User: The target is a DUF2442 domain-containing protein from Candidatus Accumulibacter.

Target sequence: MESVVRVVPKDGYLLELWFNTGDHRLFDARPYLQKGVFTRLQNVALFKQAYVALDTVCWPGDLDIAPETLFDRSTPLQTD

Starting antibody Fv, numbered sequentially along each chain: VH: QVQLQQSGSEMARPGASVKLPCKASGDTFSIYSYHWVKQRHGHGPEWIGNIVPLLEVTNYAEKFKNKVTLTVDRSSRTVYMHLSRLTSEDSAVYYCTRDIYSMALPYWGQGTSLTVSS VL: DILMTQTPLSLPVSLGDQASISCRSSQNLQLGNGQAFVEWYLQRPGQSPKLLIYKASNRASGVPDRFSGSGSGTDFTLKISRVEAEDLGIYYCFQDFSLPYTFGGGTKLEIK

This is the structural model for those sequences.
């Protein structure tokens, strides 16, 4: 069961993620910003308020993305 | 320590294009946001746009959308700003700058002075 | 685009004076949790801008405590408690609340 332990929001609607598995990944939120209540996250200041709660990424206003989606749709990070 | 190395001066003729480099060192390259800022002599800075190298995600101010293209070369840890169809209004200092954790812009290059003249 | 309006345009001082610089935005820059997305930069003659304050009130690493930022909503202030020679230059406010990011027009801090 993958759970998010740390999130850092980045410009371009990206999330840098650390999972309990030790995985370090980058998630592109842009495909989700056209969908319903998630359109609010087009505001970069609100997007930058991402935080970890309930083992996943949440935003103020009861917005969250399932941790499985975050894991499955992200790209592994490698050191330069 | 984080450093952003830019060329000192560039010269171009009207109508031409230029490609301004910003070479990053001292930290991870692919996951930070690199921003470009224009400052004409005697004027305040203007934000042009940014790029995150790993996914090449870009944002541009509307004013610059048809003037500027941002690209990266990950192997050389270099961000490039391409300026096209140059006019005298493009003569300015262009700064490369980098964020930290999507908070502010603490790291700045020394700037490239671009002169566009016939 | 969010307009950032700074006052005054020029602020002549003597060394040791207190200085106060205002930045007003055309839109609210503060989220409901109290965070305001305003930064302050100093540009000394011939140099790149230097970050002083982020999120309205937090000093950047290495910035002396004589610099302080405050404000909320649309009104933000940078204060320098005792101006030193190295503080002379042009101060810019900057918003990273919404794209495109924008700078204020600048306030020149100069000797009388």

Advisor: All structures and effects discussed here come from computation, not from experiment.

User: Weaker or stronger: the binder with VL L31V?

Advisor: Neither, as predicted. In CDR-L1, valine reaches the same helical target residues as leucine, Ala45 and Gln49, so the shorter side chain seems sufficient. VL Gln35 loses its hydrogen bond to Gln49 without evident cost. The baseline keeps Leu31.

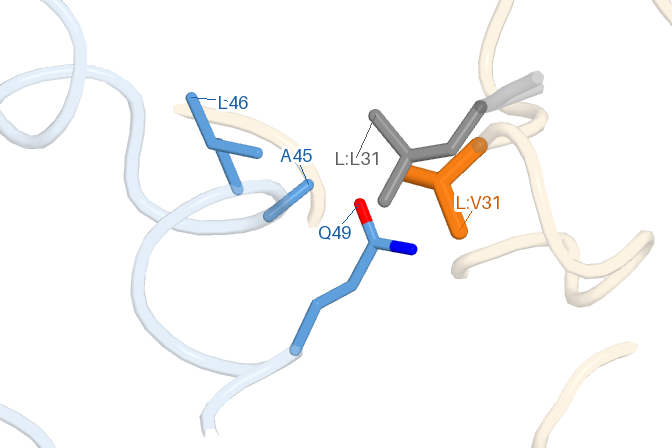
VL L31V beside target Ala45, Leu46 and Gln49, with the old side chain gray, the new one orange and target residues blue. Each close-up shows one of several predicted models, with close polar atoms joined by dashes; the text follows the consensus of the predictions, so the two can differ.

User: What's the likely effect of VH D99Q?

Advisor: Likely no real change. Asp99 in CDR-H3 lies near the target's Asp11, another negative charge. Glutamine removes that pairing and hydrogen-bonds to Asp11, but VH Ser102 loses its bond to the Asp11 backbone. The changes may offset each other, and Asp99 stays.

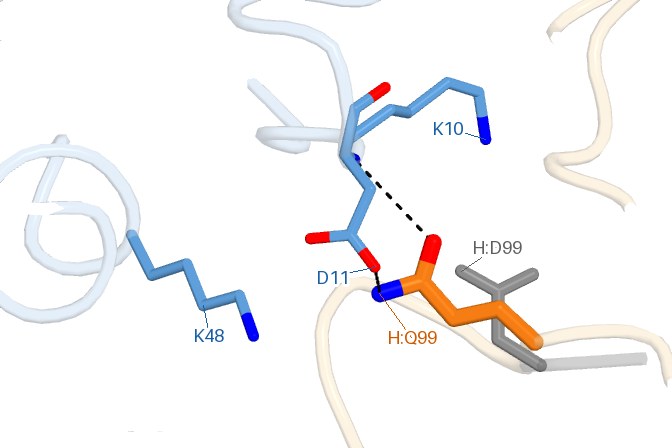
VH D99Q with target Lys10, Asp11 and Lys48.

User: Is binding to the target preserved in the VH I31L variant?

Advisor: Yes, it's predicted to be essentially preserved. Both isomers rest against target Leu77 from CDR-H1. A backbone hydrogen bond to Lys10 disappears, while VH Ser33 bonds to target Asp11 and VL Tyr101 to Lys48. With no net benefit, Ile31 remains.

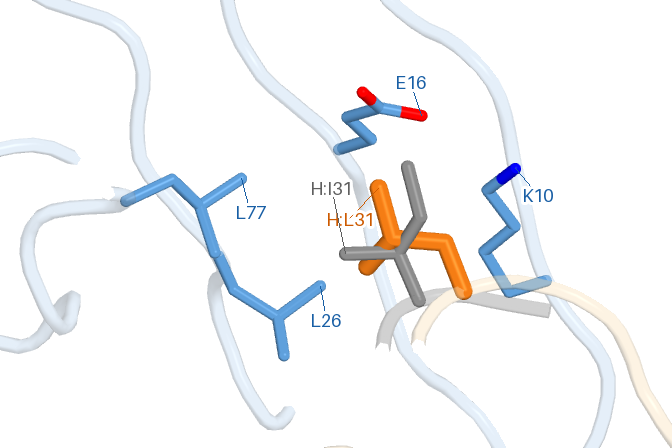
VH I31L with target Lys10, Glu16, Leu26 and Leu77.

User: Weaker or stronger: the binder with VL L99Y?

Advisor: Much stronger, by prediction. Leucine at this CDR-L3 position meets only target Val44. Tyrosine keeps that contact, adds Tyr13, and hydrogen-bonds to Asp11 and the Gly12 backbone. A ring tipped with a hydroxyl appears well suited to a site where hydrophobic surface borders a polar loop. This variant becomes the baseline.

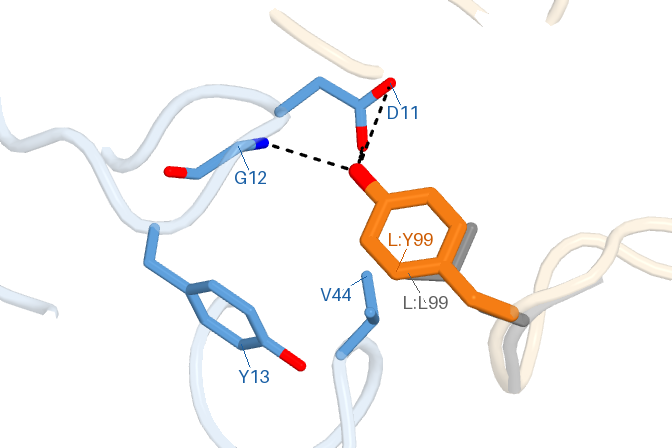
VL L99Y with target Asp11, Gly12, Tyr13 and Val44.

User: What's the likely effect of VL F37V?

Advisor: Likely a large loss in binding. Phe37 in CDR-L1 lies against target Ala45, whereas valine makes no lasting contact. VL Asn33 and Gln35 also lose their hydrogen bonds to target Gln49, suggesting that this substitution unsettles the loop's hold on the helix. Phe37 is retained.

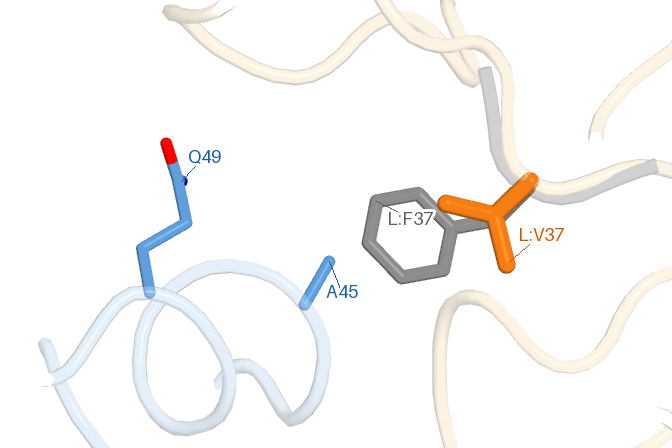
VL F37V with target Ala45 and Gln49.

User: Is binding preserved in the VL Y99V variant?

Advisor: No, it's predicted to fall sharply. Valine only grazes target Val44, giving up the Tyr13 contact and the hydrogen bonds to Asp11 and Gly12. Like the original leucine, it lacks tyrosine's reach and hydroxyl, though these variants can't show which matters more. Tyr99 stays.

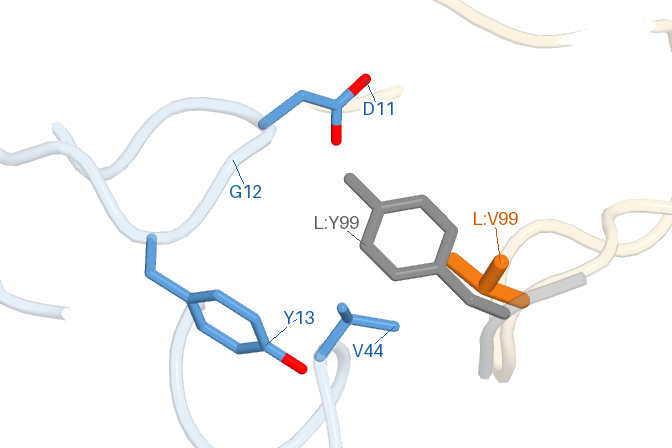
VL Y99V with target Asp11, Gly12, Tyr13 and Val44.

User: Weaker or stronger: the binder with VH L54F?

Advisor: Stronger, in the model. In the baseline, Leu54 of CDR-H2 touches target Leu26 on a strand. Phenylalanine also extends to Thr75 and Leu77 in a loop, probably burying more nonpolar surface, although neighboring VH Leu55 slips off Leu26. Phe54 joins the baseline.

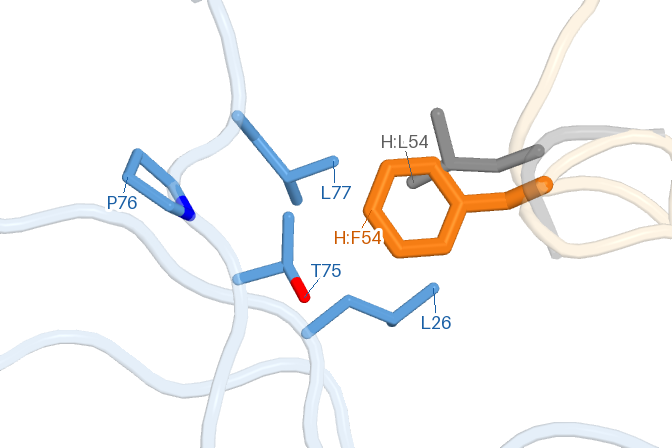
VH L54F with target Leu26, Thr75, Pro76 and Leu77.

User: What's the likely effect of VL F37L?

Advisor: Likely a large loss. Leucine leaves target Ala45 and merely brushes Lys48. As with valine, the bonds from VL Asn33 and Gln35 to Gln49 vanish, and new backbone bonds from VL Gly32 and Asp96 to the helix don't compensate. Hydrophobicity alone seems insufficient here, so the baseline is unchanged.

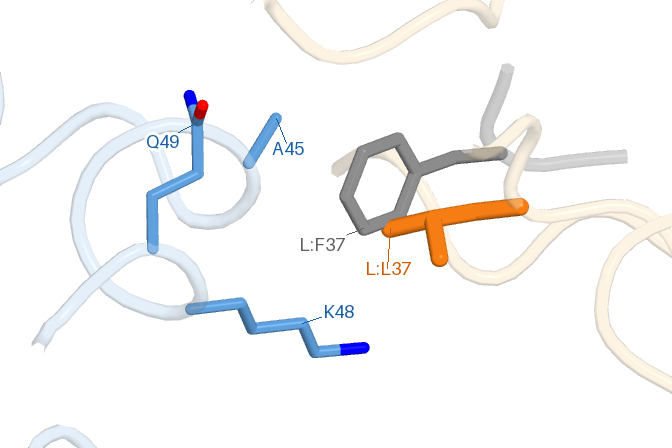
VL F37L with target Ala45, Lys48 and Gln49.

User: Is binding preserved in the VH L55F variant?

Advisor: Preserved and improved, according to the prediction. Leu55 in CDR-H2 now makes only glancing contact with target Asp28. Phenylalanine lies across Leu14, Leu26 and Asp28, and its broad face plausibly covers the strands' exposed leucines better. Phe55 is carried forward.

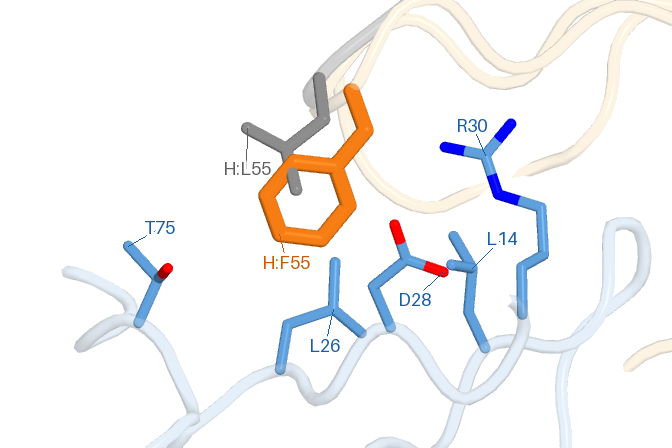
VH L55F with target Leu14, Leu26, Asp28, Arg30 and Thr75.

User: Weaker or stronger: the binder with VL F97E?

Advisor: Predicted to be far weaker. Glutamate at this CDR-L3 position keeps the backbone hydrogen bond and contact with target Ala45 but loses Asn43. VL Asn33 and Gln35 release Gln49, and a salt bridge gained between VL Asp96 and target Lys48 is not enough. The ring may help seat VL against the helix, and Phe97 stays.

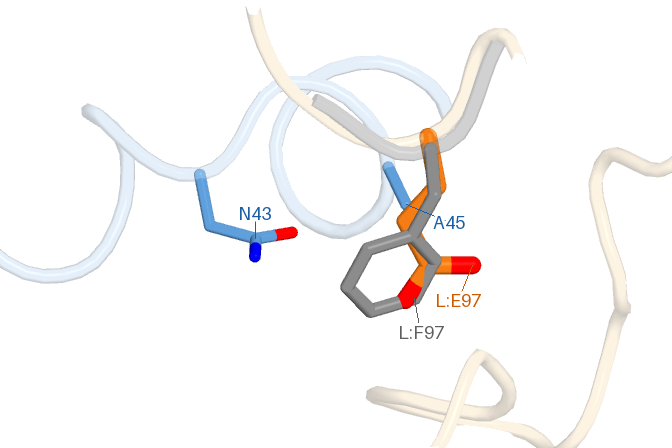
VL F97E with target Asn43 and Ala45.

User: What's the likely effect of VH S33Q?

Advisor: Likely a large drop in binding. Ser33 in CDR-H1 hydrogen-bonds to target Asp11. Glutamine bonds to that residue's backbone instead and touches Lys10, while VH His35 loses its own bond to Asp11. The longer side chain probably crowds the polar groups around this aspartate. Serine is kept.

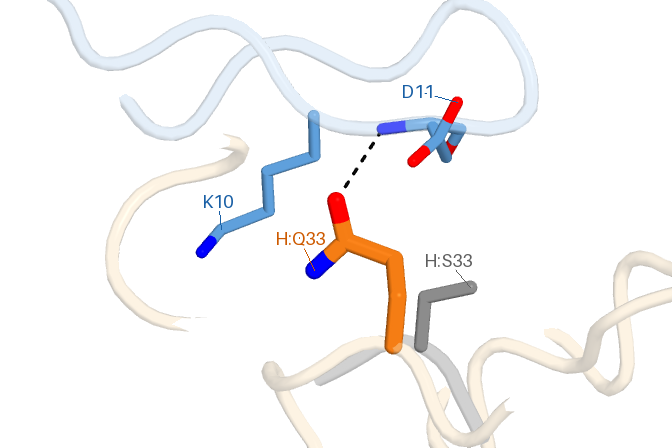
VH S33Q with target Lys10 and Asp11.

User: Is binding preserved in the VL F97Y variant?

Advisor: Yes, the prediction is essentially unchanged. Tyrosine keeps phenylalanine's contacts with target Asn43 and Ala45 and adds a hydrogen bond to Asn43, while VH Ser102 loses one to Lys48. Taken with the glutamate result, this suggests the ring matters and the hydroxyl is optional. The baseline retains Phe97.

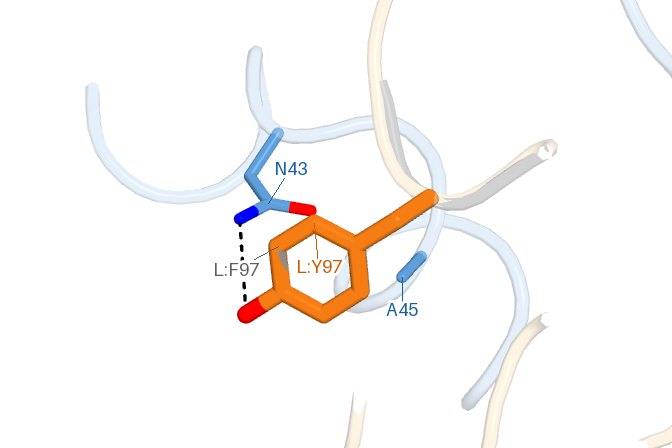
VL F97Y with target Asn43 and Ala45.

User: Weaker or stronger: the binder with VH T28L?

Advisor: Weaker, as modelled. Thr28 in CDR-H1 touches Asp80 at the target's C-terminus, and leucine touches Thr79 instead. Over in CDR-H3, Ser102 loses contacts with target Lys10, Asp11 and Lys48, but the contacts offer no clear cause for the decline. Thr28 remains.

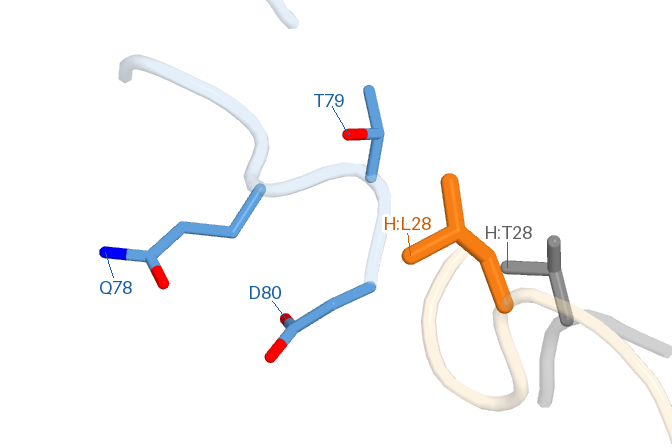
VH T28L with target Gln78, Thr79 and Asp80.

User: What's the likely effect of VL F37E?

Advisor: Likely no real change. Glutamate trades the ring's contact with target Ala45 for a salt bridge to Lys48. Unlike valine and leucine, it leaves the bonds from VL Asn33 and Gln35 to Gln49 intact. Either a ring or a well-placed charge may therefore anchor this loop to the helix. Phe37 stays in the baseline.

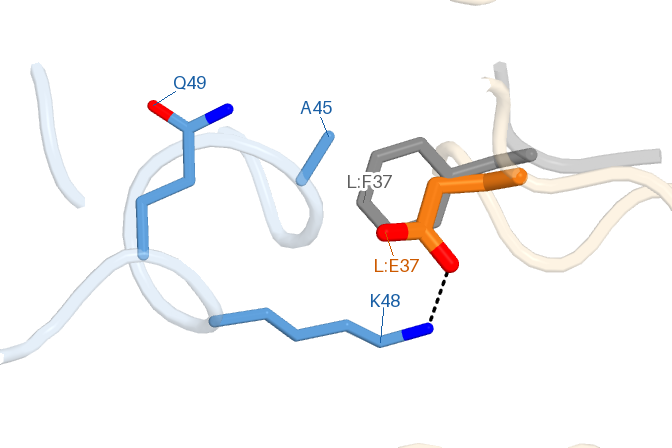
VL F37E with target Ala45, Lys48 and Gln49.

User: Is binding preserved in the VH S102R variant?

Advisor: Yes, it's expected to be about the same. Ser102 in CDR-H3 hydrogen-bonds to the target backbone from Pro9 to Asp11 and also contacts Lys48. Arginine holds none of these, and the only gain is VL Leu31 touching target Leu46. The contacts don't explain this tolerance, though serine's bonds may simply contribute little. The substitution isn't adopted.

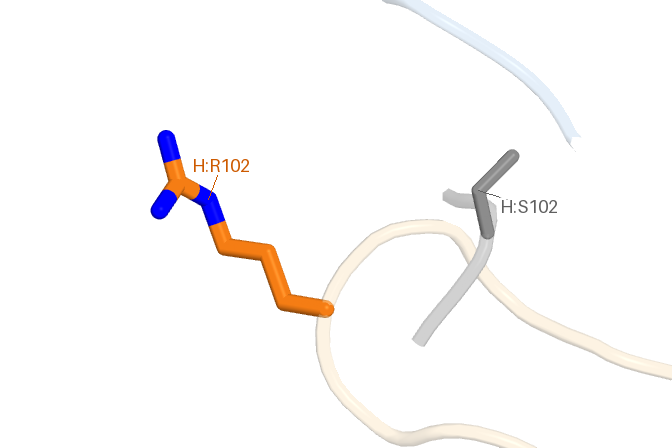
VH S102R, with the old binder laid onto the new pose and no target residue close enough to draw.

User: Weaker or stronger: the binder with VH I31R?

Advisor: Much weaker, by prediction. Arginine keeps isoleucine's contacts with target Lys10 and Leu77, adding a backbone bond to Lys10 and a salt bridge to Glu16. Elsewhere, VH Val57 leaves target Leu14 and VL Tyr99 fits less closely against Asp11. Since leucine is tolerated, arginine's length or its charge beside Lys10 may be the problem. Ile31 is kept.

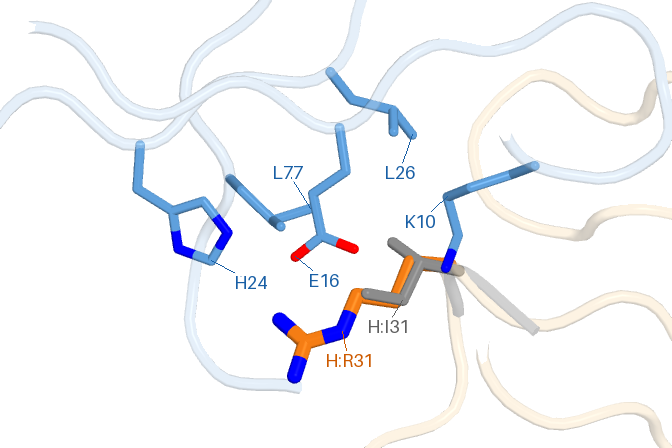
VH I31R with target Lys10, Glu16, His24, Leu26 and Leu77.

User: What's the likely effect of VH N50F?

Advisor: Likely a gain in binding. Asn50 in CDR-H2 hydrogen-bonds to target Asp11, whereas phenylalanine lies against both Asp11 and Gly12. Glycine has no side chain, which probably lets the ring approach closely, and Asp11 still has other hydrogen-bond partners. VH Thr28 and Ser102 shed some contacts, yet this variant becomes the baseline.

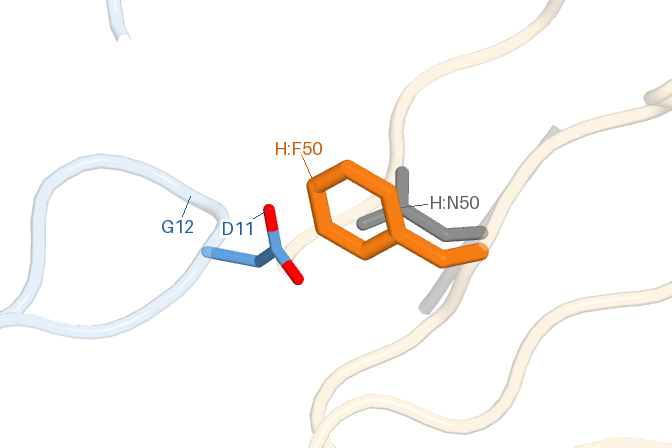
VH N50F with target Asp11 and Gly12.

User: Is binding preserved in the VH S33W variant?

Advisor: No, it's predicted to be greatly reduced. Tryptophan spreads over target Lys10, Asp11, Leu14 and Leu26, but like glutamine it bonds to the Asp11 backbone and costs VH His35 its bond to Asp11. VH Val57 also leaves Gly12. Extra contact apparently can't make up for crowding this site, so Ser33 stays.

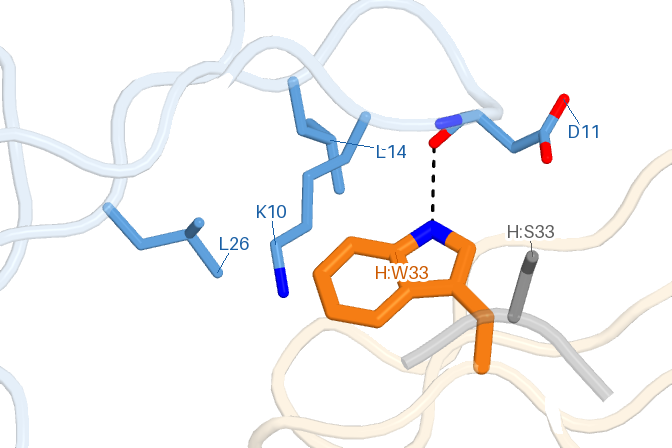
VH S33W with target Lys10, Asp11, Leu14 and Leu26.

User: Which design comes out best overall?

Advisor: The one combining VL L99Y with VH L54F, L55F and N50F. Its modelled interface is confident, and it is predicted to bind far better than the starting antibody.

Final sequences: VH: QVQLQQSGSEMARPGASVKLPCKASGDTFSIYSYHWVKQRHGHGPEWIGFIVPFFEVTNYAEKFKNKVTLTVDRSSRTVYMHLSRLTSEDSAVYYCTRDIYSMALPYWGQGTSLTVSS VL: DILMTQTPLSLPVSLGDQASISCRSSQNLQLGNGQAFVEWYLQRPGQSPKLLIYKASNRASGVPDRFSGSGSGTDFTLKISRVEAEDLGIYYCFQDFSYPYTFGGGTKLEIK

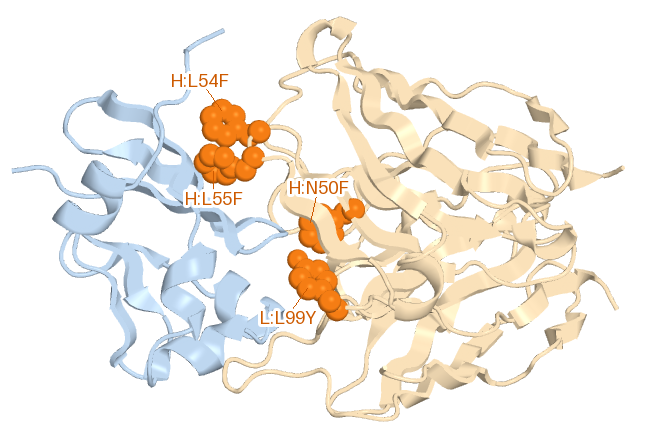
The whole final complex, with the target pale blue, the binder pale orange and side chains that differ from the start as orange spheres.

User: What does this target want from a binder?

Advisor: The predictions favor surrounding the target's Asp11–Gly12 loop with both hydrogen-bond donors and rings. Tyrosine at VL 99 gives the largest gain, linking that loop to Tyr13 and Val44. Small Ser33 and His35 in VH, together with VL Tyr101, also bond to Asp11, while VH Phe50 covers Gly12.

The target's hydrophobic patch of Leu14, Leu26 and Leu77 favors phenylalanines at VH 54 and 55, with isoleucine or leucine at VH 31. Along the helix carrying Ala45, Lys48 and Gln49, the predictions favor an aromatic residue at VL 97 and phenylalanine or glutamate at VL 37, with VL Asn33 and Gln35 bonding to Gln49. VL 31, VH 99 and VH 102 tolerate the substitutions tried.

They disfavor enlarging VH 33, valine or leucine at VL 37 or 99, glutamate at VL 97, arginine at VH 31 and, less strongly, leucine at VH 28. A new salt bridge or extra contact doesn't guarantee better predicted binding, especially when existing interactions around Asp11 or Gln49 are lost.